# Shaping a nanobody against a Clostridium LysR-type domain

The target is an HTH lysR-type domain-containing protein from Clostridium, possibly represented here by just one domain. The binder is a nanobody. Every structure and effect described is computed, and none rests on measurement.

Target sequence: MTLQQLKYVIEVAERGSMSVAAKSLFIAQPSLSNAIKELEKEIKINIFIRSNKGIRISSEGREFLGYAKQVIKQVLKIWYKPRI

Starting nanobody: QVQLQESGGGLVEAGGSLRLSCLGSGLIPRIPNVGWFRQAPGKEREFVASIILNSGTTNYADSVKGRFTISRDNAKNTVYLQMSSLKPEDTAVYYCAGVDLGTYSVWGQGTQVTVSS

Co-folded model of the target and the binder:
Amino acid sequence: MTLQQLKYVIEVAERGSMSVAAKSLFIAQPSLSNAIKELEKEIKINIFIRSNKGIRISSEGREFLGYAKQVIKQVLKIWYKPRI
Amino acid sequence: QVQLQESGGGLVEAGGSLRLSCLGSGLIPRIPNVGWFRQAPGKEREFVASIILNSGTTNYADSVKGRFTISRDNAKNTVYLQMSSLKPEDTAVYYCAGVDLGTYSVWGQGTQVTVSS
Repeated sequence: MTLQQLKYVIEVAERGSMSVAAKSLFIAQPSLSNAIKELEKEIKINIFIRSNKGIRISSEGREFLGYAKQVIKQVLKIWYKPRI
Repeated sequence: QVQLQESGGGLVEAGGSLRLSCLGSGLIPRIPNVGWFRQAPGKEREFVASIILNSGTTNYADSVKGRFTISRDNAKNTVYLQMSSLKPEDTAVYYCAGVDLGTYSVWGQGTQVTVSS
């Protein structure tokens, strides 16, 4: 599980679209999709549910998303905190 | 924080080549994805190329495929855009941009590229 994968999940959830999220992340959609699939396999949770009309977030996915946002928030505090 | 600075712009004749550089302190691990964008006068900013710094995976706009190459040198904190077979339509201000792990993107101030016929 990588910080980059957490960022990708958050972006897809906020945009509601894999293609829109990929554009905002400056990557190709297959790269985004594969990174998310690898994460879902590792944690054994289907975060997103694909349908003919788009992408939805599962109940387990909503819970995971909450934790993912907190992890990213804490990492950003660490990285952008002034250091001696 | 992370700051991006473009260089390498200038005047070049059609058919010529130019290499743009984007220098950014602290790109890795804070800015995993970096791209080049361009904006011609009176037009909207458009995507040119991007690279994932860790893997080197690239993405190009159709209008530049086969003519432009994006690359990186992680040891120098630098991303390059090699432009070849330049056309007057490539005339624009070129911006380097990065996506951080948060909700913000980081943009350079831009470098002018002018392709004369």

Numbering runs sequentially along each chain, without an antibody scheme. The site combines helical residues, including target L3, Q4, K7, L25, W79 and Y80, with a loop carrying F26, I27 and A28. Initially, the nanobody's CDR1 meets W79, Y80, Q4 and L25, CDR2 lies along the target loop, and CDR3 reaches L3, K7, L25, F26 and W79. Framework residue F37 also rests on target F26.

All swaps are in the nanobody. Each variant is built on and compared with the reference, the best design so far, which changes only where stated.

## 1. A97G+D100W

All told, the A97G+D100W variant is predicted to bind much more weakly. In CDR3, A97 rests against target F26, while D100 only grazes target K7 and Y80. The variant has no reliable pose, so neither new contacts nor the responsible swap can be identified.

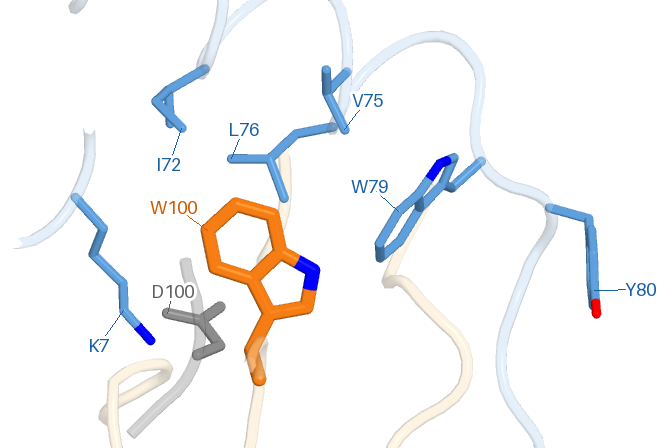
D100W is shown near target K7, L76, W79 and Y80, with the old side chain gray, the new one orange and target residues blue. Only one of the repeated predictions is pictured each time, with dashes for its possible hydrogen bonds; the text counts only contacts that most of the models share.

## 2. R30L+N59E+D100M+G102N

The predicted effect of R30L+N59E+D100M+G102N is far weaker binding. In the reference, R30 lies against target W79 and Y80 and hydrogen-bonds to the W79 backbone. N59 meets target A28, D100 is peripheral, and the G102 backbone bonds to target K7. Disturbing all three CDRs leaves no dependable placement and no single culprit.

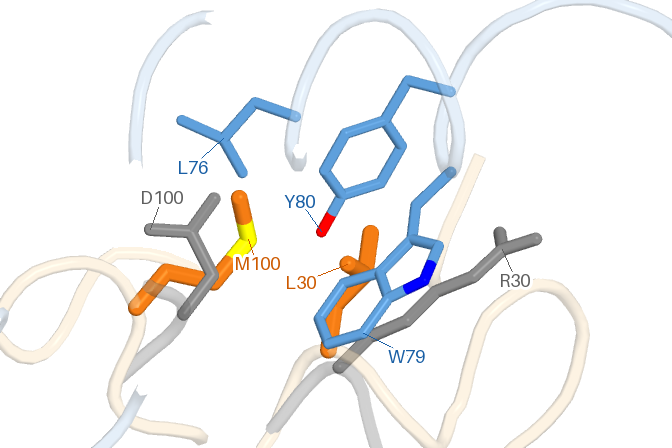
R30L and D100M are overlaid on the reference pose beside target L76, W79 and Y80.

## 3. P29F

P29F is expected to weaken binding sharply. P29, in CDR1, sits against target W79. Phenylalanine might seem a good partner for tryptophan, yet no convincing complex forms. Proline's compact ring and restricted backbone may be needed to shape the loop.

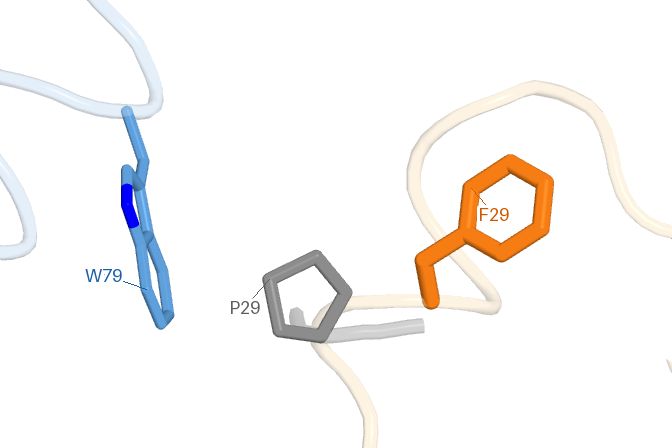
P29F is superimposed on the reference pose next to target W79.

## 4. N33G+A97N

Binding is evaluated for N33G+A97N, which hurts it badly in the prediction. N33 in CDR1 hydrogen-bonds to target Q4 and the L25 backbone, which glycine has no side chain to reach. A97N puts a polar amide where a methyl group meets target F26. Either could explain why the pose becomes uncertain.

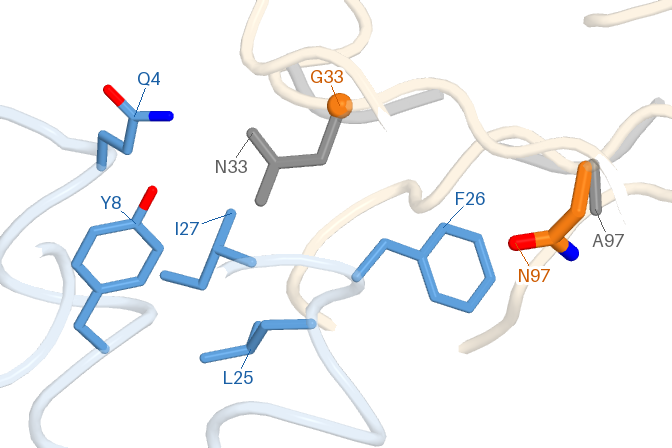
N33G and A97N are overlaid on the reference pose among target Q4, Y8, L25 and F26.

## 5. N59D+G98F

Overall, N59D+G98F is predicted to bind far less well. N59D introduces a charge where CDR2 touches target A28, and G98F adds a ring at a CDR3 position that merely brushes target F26. With no trustworthy pose, their effects cannot be separated.

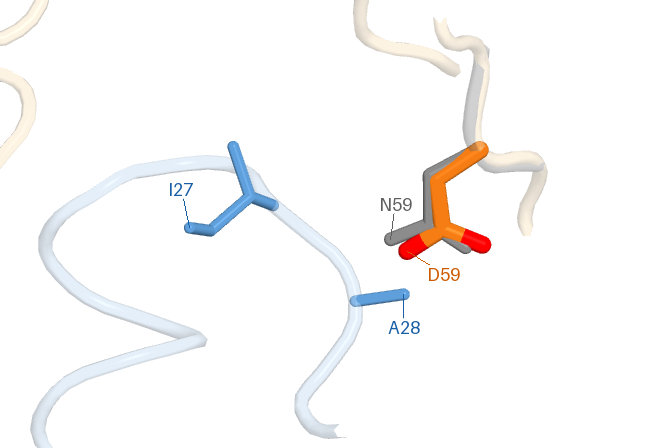
N59D is placed on the reference pose near target I27 and A28.

## 6. L101E

The computed result of L101E is much weaker binding. L101 in CDR3 nestles against target L3 and W79, and the glutamate variant finds no clear placement. Burying a carboxylate on this nonpolar surface would probably cost hydration with little in return.

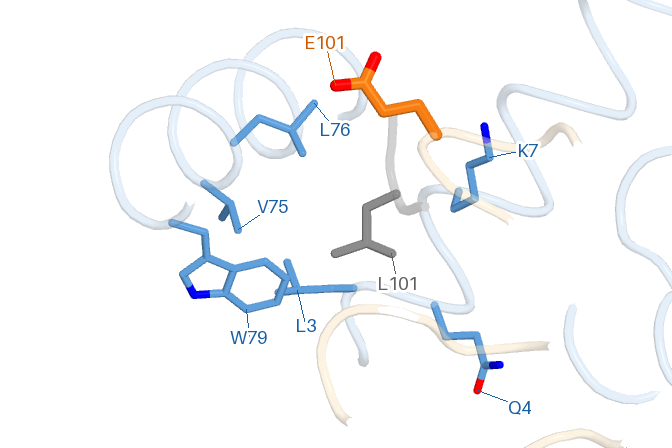
L101E is overlaid on the reference pose near target L3, K7, V75 and W79.

## 7. S50W+D100Y

S50W+D100Y is expected to weaken binding greatly. S50 in CDR2 fits against target F26 and hydrogen-bonds to its backbone, whereas D100 makes little contact. The pose is now unresolved. Tryptophan may crowd the serine's niche, although the tyrosine's part is unknown.

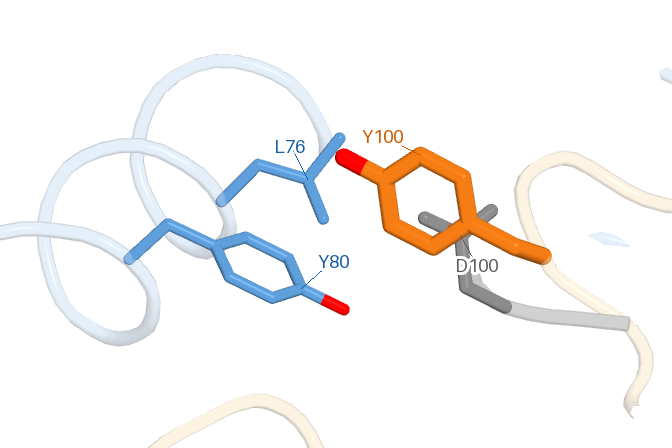
D100Y is superimposed on the reference pose beside target L76 and Y80.

## 8. N33F+S50H

When N33F+S50H is evaluated, predicted binding suffers heavily. Both original residues hydrogen-bond to the target backbone, N33 at L25 and S50 at F26. Rings plausibly cannot reproduce that close polar fit, but without a credible pose neither swap can be singled out.

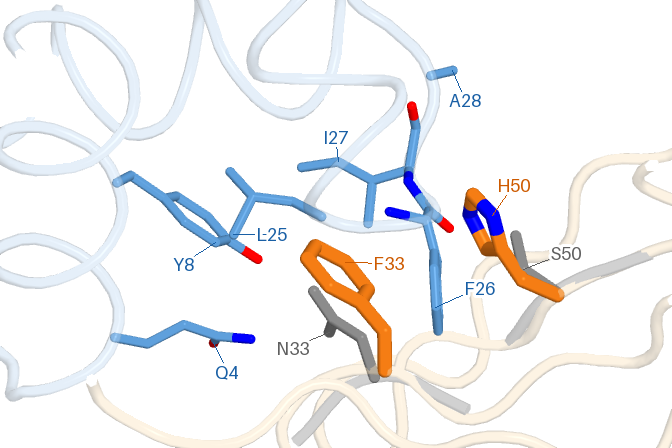
N33F and S50H are overlaid on the reference pose with target Q4, Y8, L25, F26 and I27.

## 9. P29Y

All told, the P29Y variant is modelled to bind much more weakly. As with phenylalanine, replacing the proline beside target W79 leaves no settled pose. Both results suggest that loop shape or limited space matters more here than added aromatic surface.

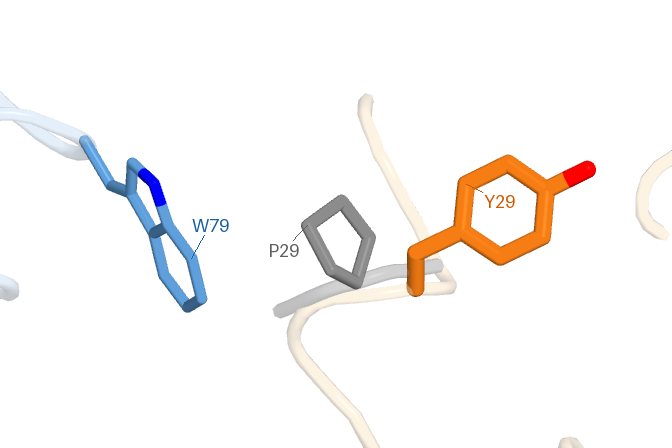
P29Y is placed on the reference pose beside target W79.

## 10. N59V

The expected effect of N59V is a steep loss of binding. Valine could in principle preserve N59's contact with target A28, yet the complex is no longer reliably placed. The contacts do not explain this, though valine's branching might disturb the local shape.

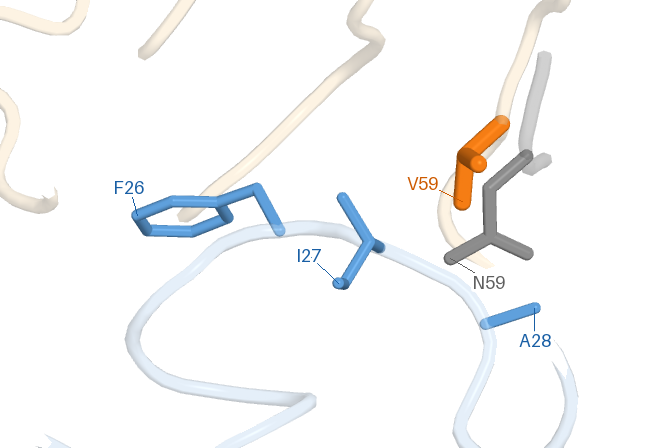
N59V is shown near target F26, I27 and A28.

## 11. P32F+V34A

P32F+V34A is expected to improve binding, and the pair becomes part of the reference. In CDR1, P32 only skims target Q4, whereas F32 lies against both L3 and Q4. V34 grazes target F26, and A34 has no consistent contact.

Nearby, N33 gains a hydrogen bond to target Y8 and contact with I27, and N54 bonds to Q4. Binder P29 leaves target W79, and R30 leaves Y80. The new ring's coverage of the helix is a plausible cause of the gain, but V34A may contribute.

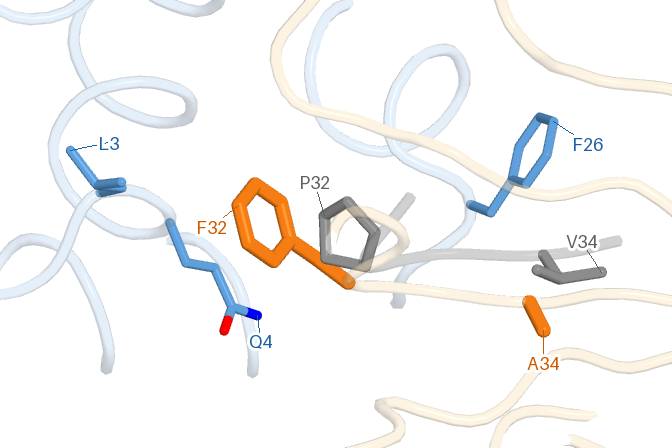
P32F and V34A are shown with target L3, Q4 and F26.

## 12. I52L+G98I

Evaluation of I52L+G98I predicts serious harm to binding. I52 in CDR2 rests on target I27, and G98 lies at the edge of target F26. Leucine changes the branching and isoleucine adds bulk, but no firm pose emerges to show which matters.

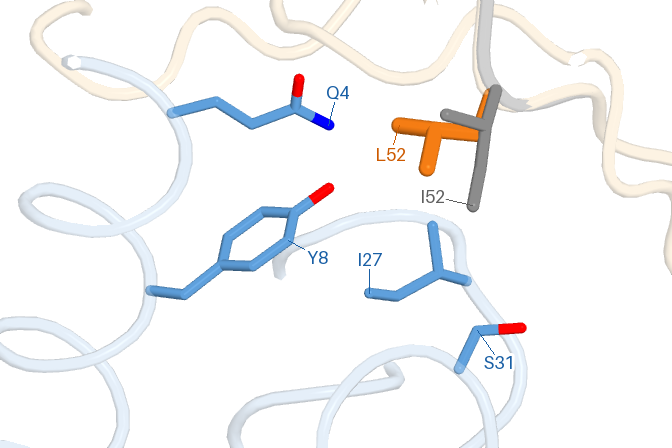
I52L is overlaid on the reference pose near target Q4, Y8, I27 and S31.

## 13. D100W

On balance, the D100W variant is predicted to bind more strongly, and it is carried forward. The aspartate hardly reaches target K7, whereas tryptophan settles against Y80, and binder F32 gains contact with K7. A broad aromatic face probably makes better use of this spot. Variant 1 includes the same swap, so its partner or the earlier background may account for that outcome.

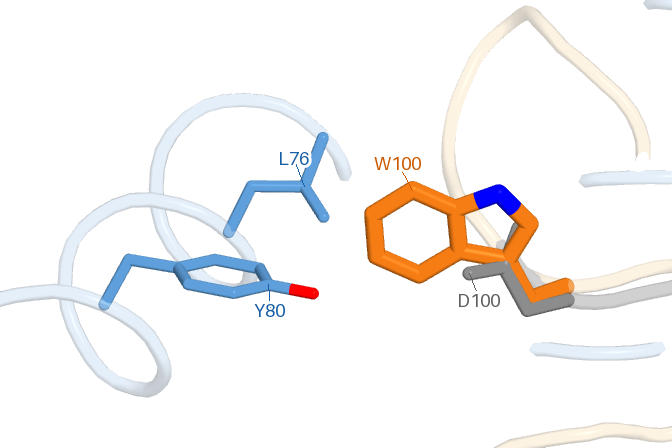
D100W is shown beside target L76 and Y80.

## 14. A97G

The modelled effect of A97G is weaker binding, so the reference keeps alanine. Without the methyl group, position 97 nearly loses touch with target F26. Framework W107 now meets that ring, but N54 loses its hydrogen bond to target Q4. In this setting, the new contact apparently fails to compensate.

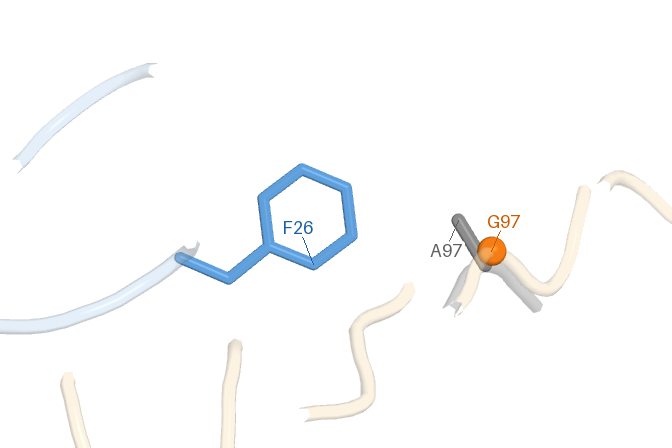
A97G is shown next to target F26.

## 15. A97G+T103P+Y104D+S105K

A97G+T103P+Y104D+S105K is expected to improve binding, and all four CDR3 swaps enter the reference. S105 only brushes target S24 and F26, while K105 lies against both and hydrogen-bonds to the side chain and backbone of S24, despite approaching the like-charged R15. Position 103 still grazes target K7, and 104 still lacks a stable contact.

G97 again withdraws from target F26 as W107 meets it, and W100 gains target L76. Since A97G alone is unfavorable, the other swaps seem to offset or accommodate it. Lysine's reach is the most visible explanation, though it is not tested separately.

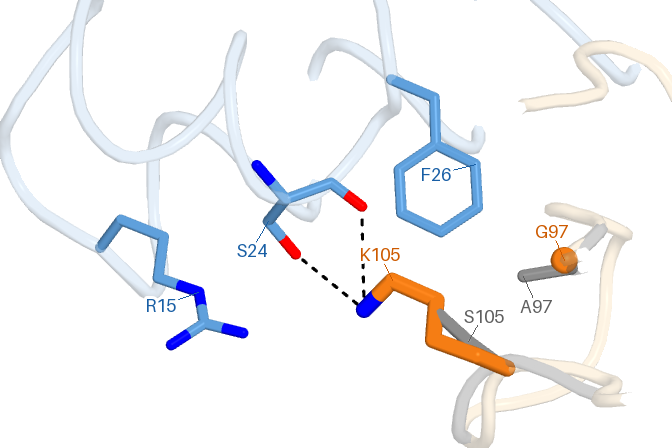
S105K and A97G are shown with target R15, S24 and F26.

## 16. V99A

Binding is evaluated for V99A, which hurts it severely in the model. Alanine still touches target L25 and F26, as valine does from CDR3. However, S50 loses its contact and hydrogen bond with F26, and F32 leaves target L3. New contacts from F32 to target Y8 and N59 to A28 suggest a shifted binder, so valine's bulk may seat the whole interface.

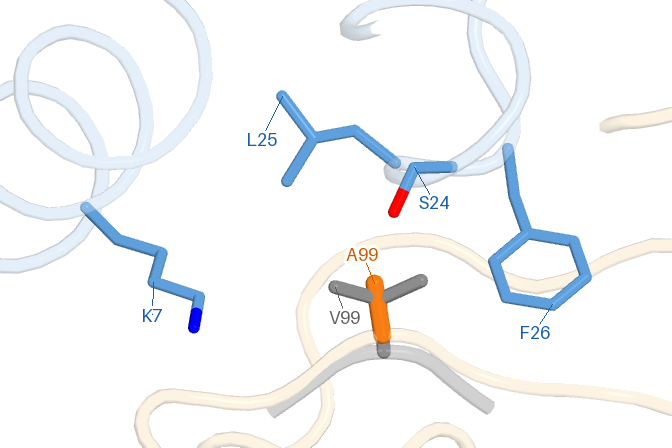
V99A is shown among target K7, S24, L25 and F26.

## 17. F32H+S50I+L101R+K105R

Taken together, F32H+S50I+L101R+K105R is predicted to bind far more weakly. The swaps make the ring on target L3, Q4 and K7 more polar, remove the hydroxyl beside F26, and alter the side chain bonded to S24. They also put a charge where L101 now covers target L3, I72, V75, L76 and W79. That echoes L101E, but the uncertain pose leaves the blame unassigned.

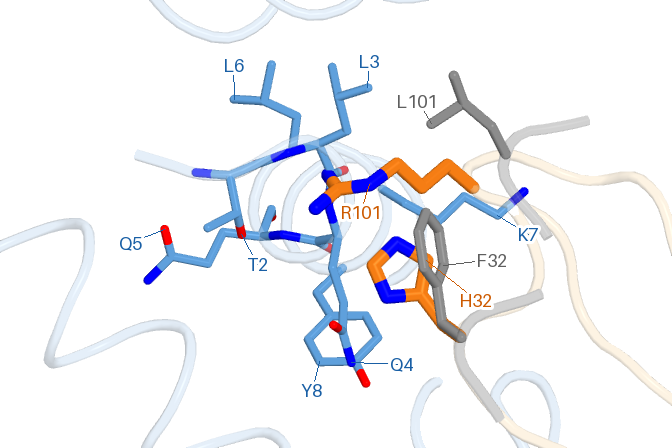
L101R and F32H are overlaid on the reference pose near target L3, Q4, K7 and Y8.

## 18. R30F+G98F

The predicted effect of R30F+G98F is stronger binding, and both swaps are kept. R30 by now touches only target W79, whereas F30 spans L3, V75 and W79. Binder P29 meets W79 and Y80, and the backbone of binder L27 bonds to Y80. Meanwhile, L101 gives up target W79, and K105 no longer nestles against S24, though its hydrogen bonds remain.

F98, like glycine, scarcely touches target F26. The gain therefore plausibly comes from F30 covering nonpolar surface, although an indirect role for F98 cannot be excluded.

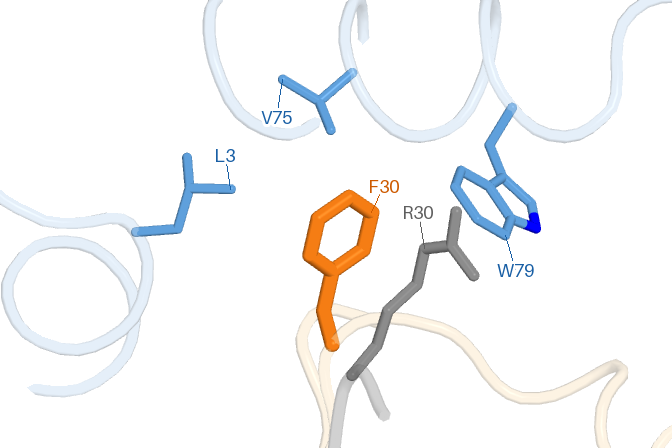
R30F is shown with target L3, V75 and W79.

## 19. F32Y

F32Y is expected to weaken binding, and phenylalanine stays. F32 rests on target L3, Q4 and K7, but tyrosine retains only Q4. Its hydroxyl may need room or water that this site cannot offer, displacing the ring.

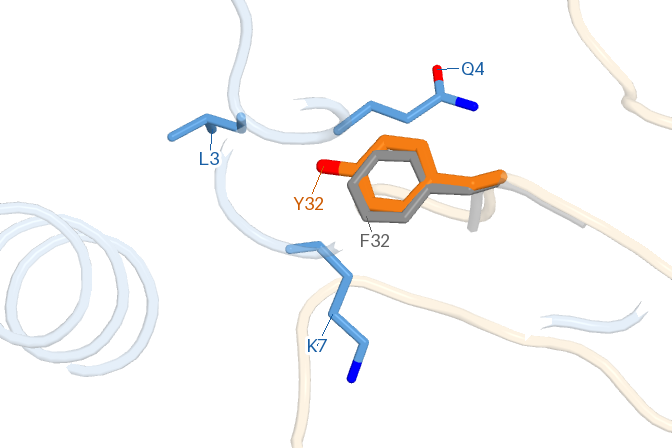
F32Y is shown beside target L3, Q4 and K7.

## What the target wants from a binder

The best design is variant 18, which carries R30F+P32F+V34A+A97G+G98F+D100W+T103P+Y104D+S105K. It has a confidently modelled interface and is predicted to bind far better than the start.

Final nanobody: QVQLQESGGGLVEAGGSLRLSCLGSGLIPFIFNAGWFRQAPGKEREFVASIILNSGTTNYADSVKGRFTISRDNAKNTVYLQMSSLKPEDTAVYYCGFVWLGPDKVWGQGTQVTVSS

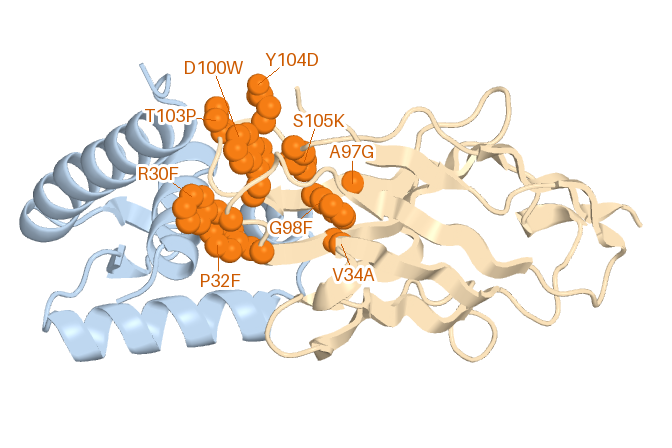
The final complex shows the target in pale blue, the binder in pale orange and side chains that differ from the start as orange spheres.

The predictions favor hydrophobic coverage of the target's helices. Binder F30 and L101 share the patch around target L3 and V75, F32 covers L3, Q4 and K7, and W100 meets Y80. Proline suits position 29, beside target W79 and Y80.

Around target L25, F26 and I27, they favor a close fit, with valine at binder position 99 and contacts from F37, I52 and W107. Small polar residues supply hydrogen bonds: N33 to target Y8 and the L25 backbone, S50 to the F26 backbone, and N54 to Q4. K105 reaches target S24, and the backbones of W100 and G102 engage K7.

The single swaps argue against phenylalanine or tyrosine at binder position 29, tyrosine at 32, valine at 59, alanine at 99 and a negative charge at 101. Glycine at 97 is favored only in company with other CDR3 swaps. Replacing N33, S50 or I52 also looks risky, though that evidence comes only from combined swaps.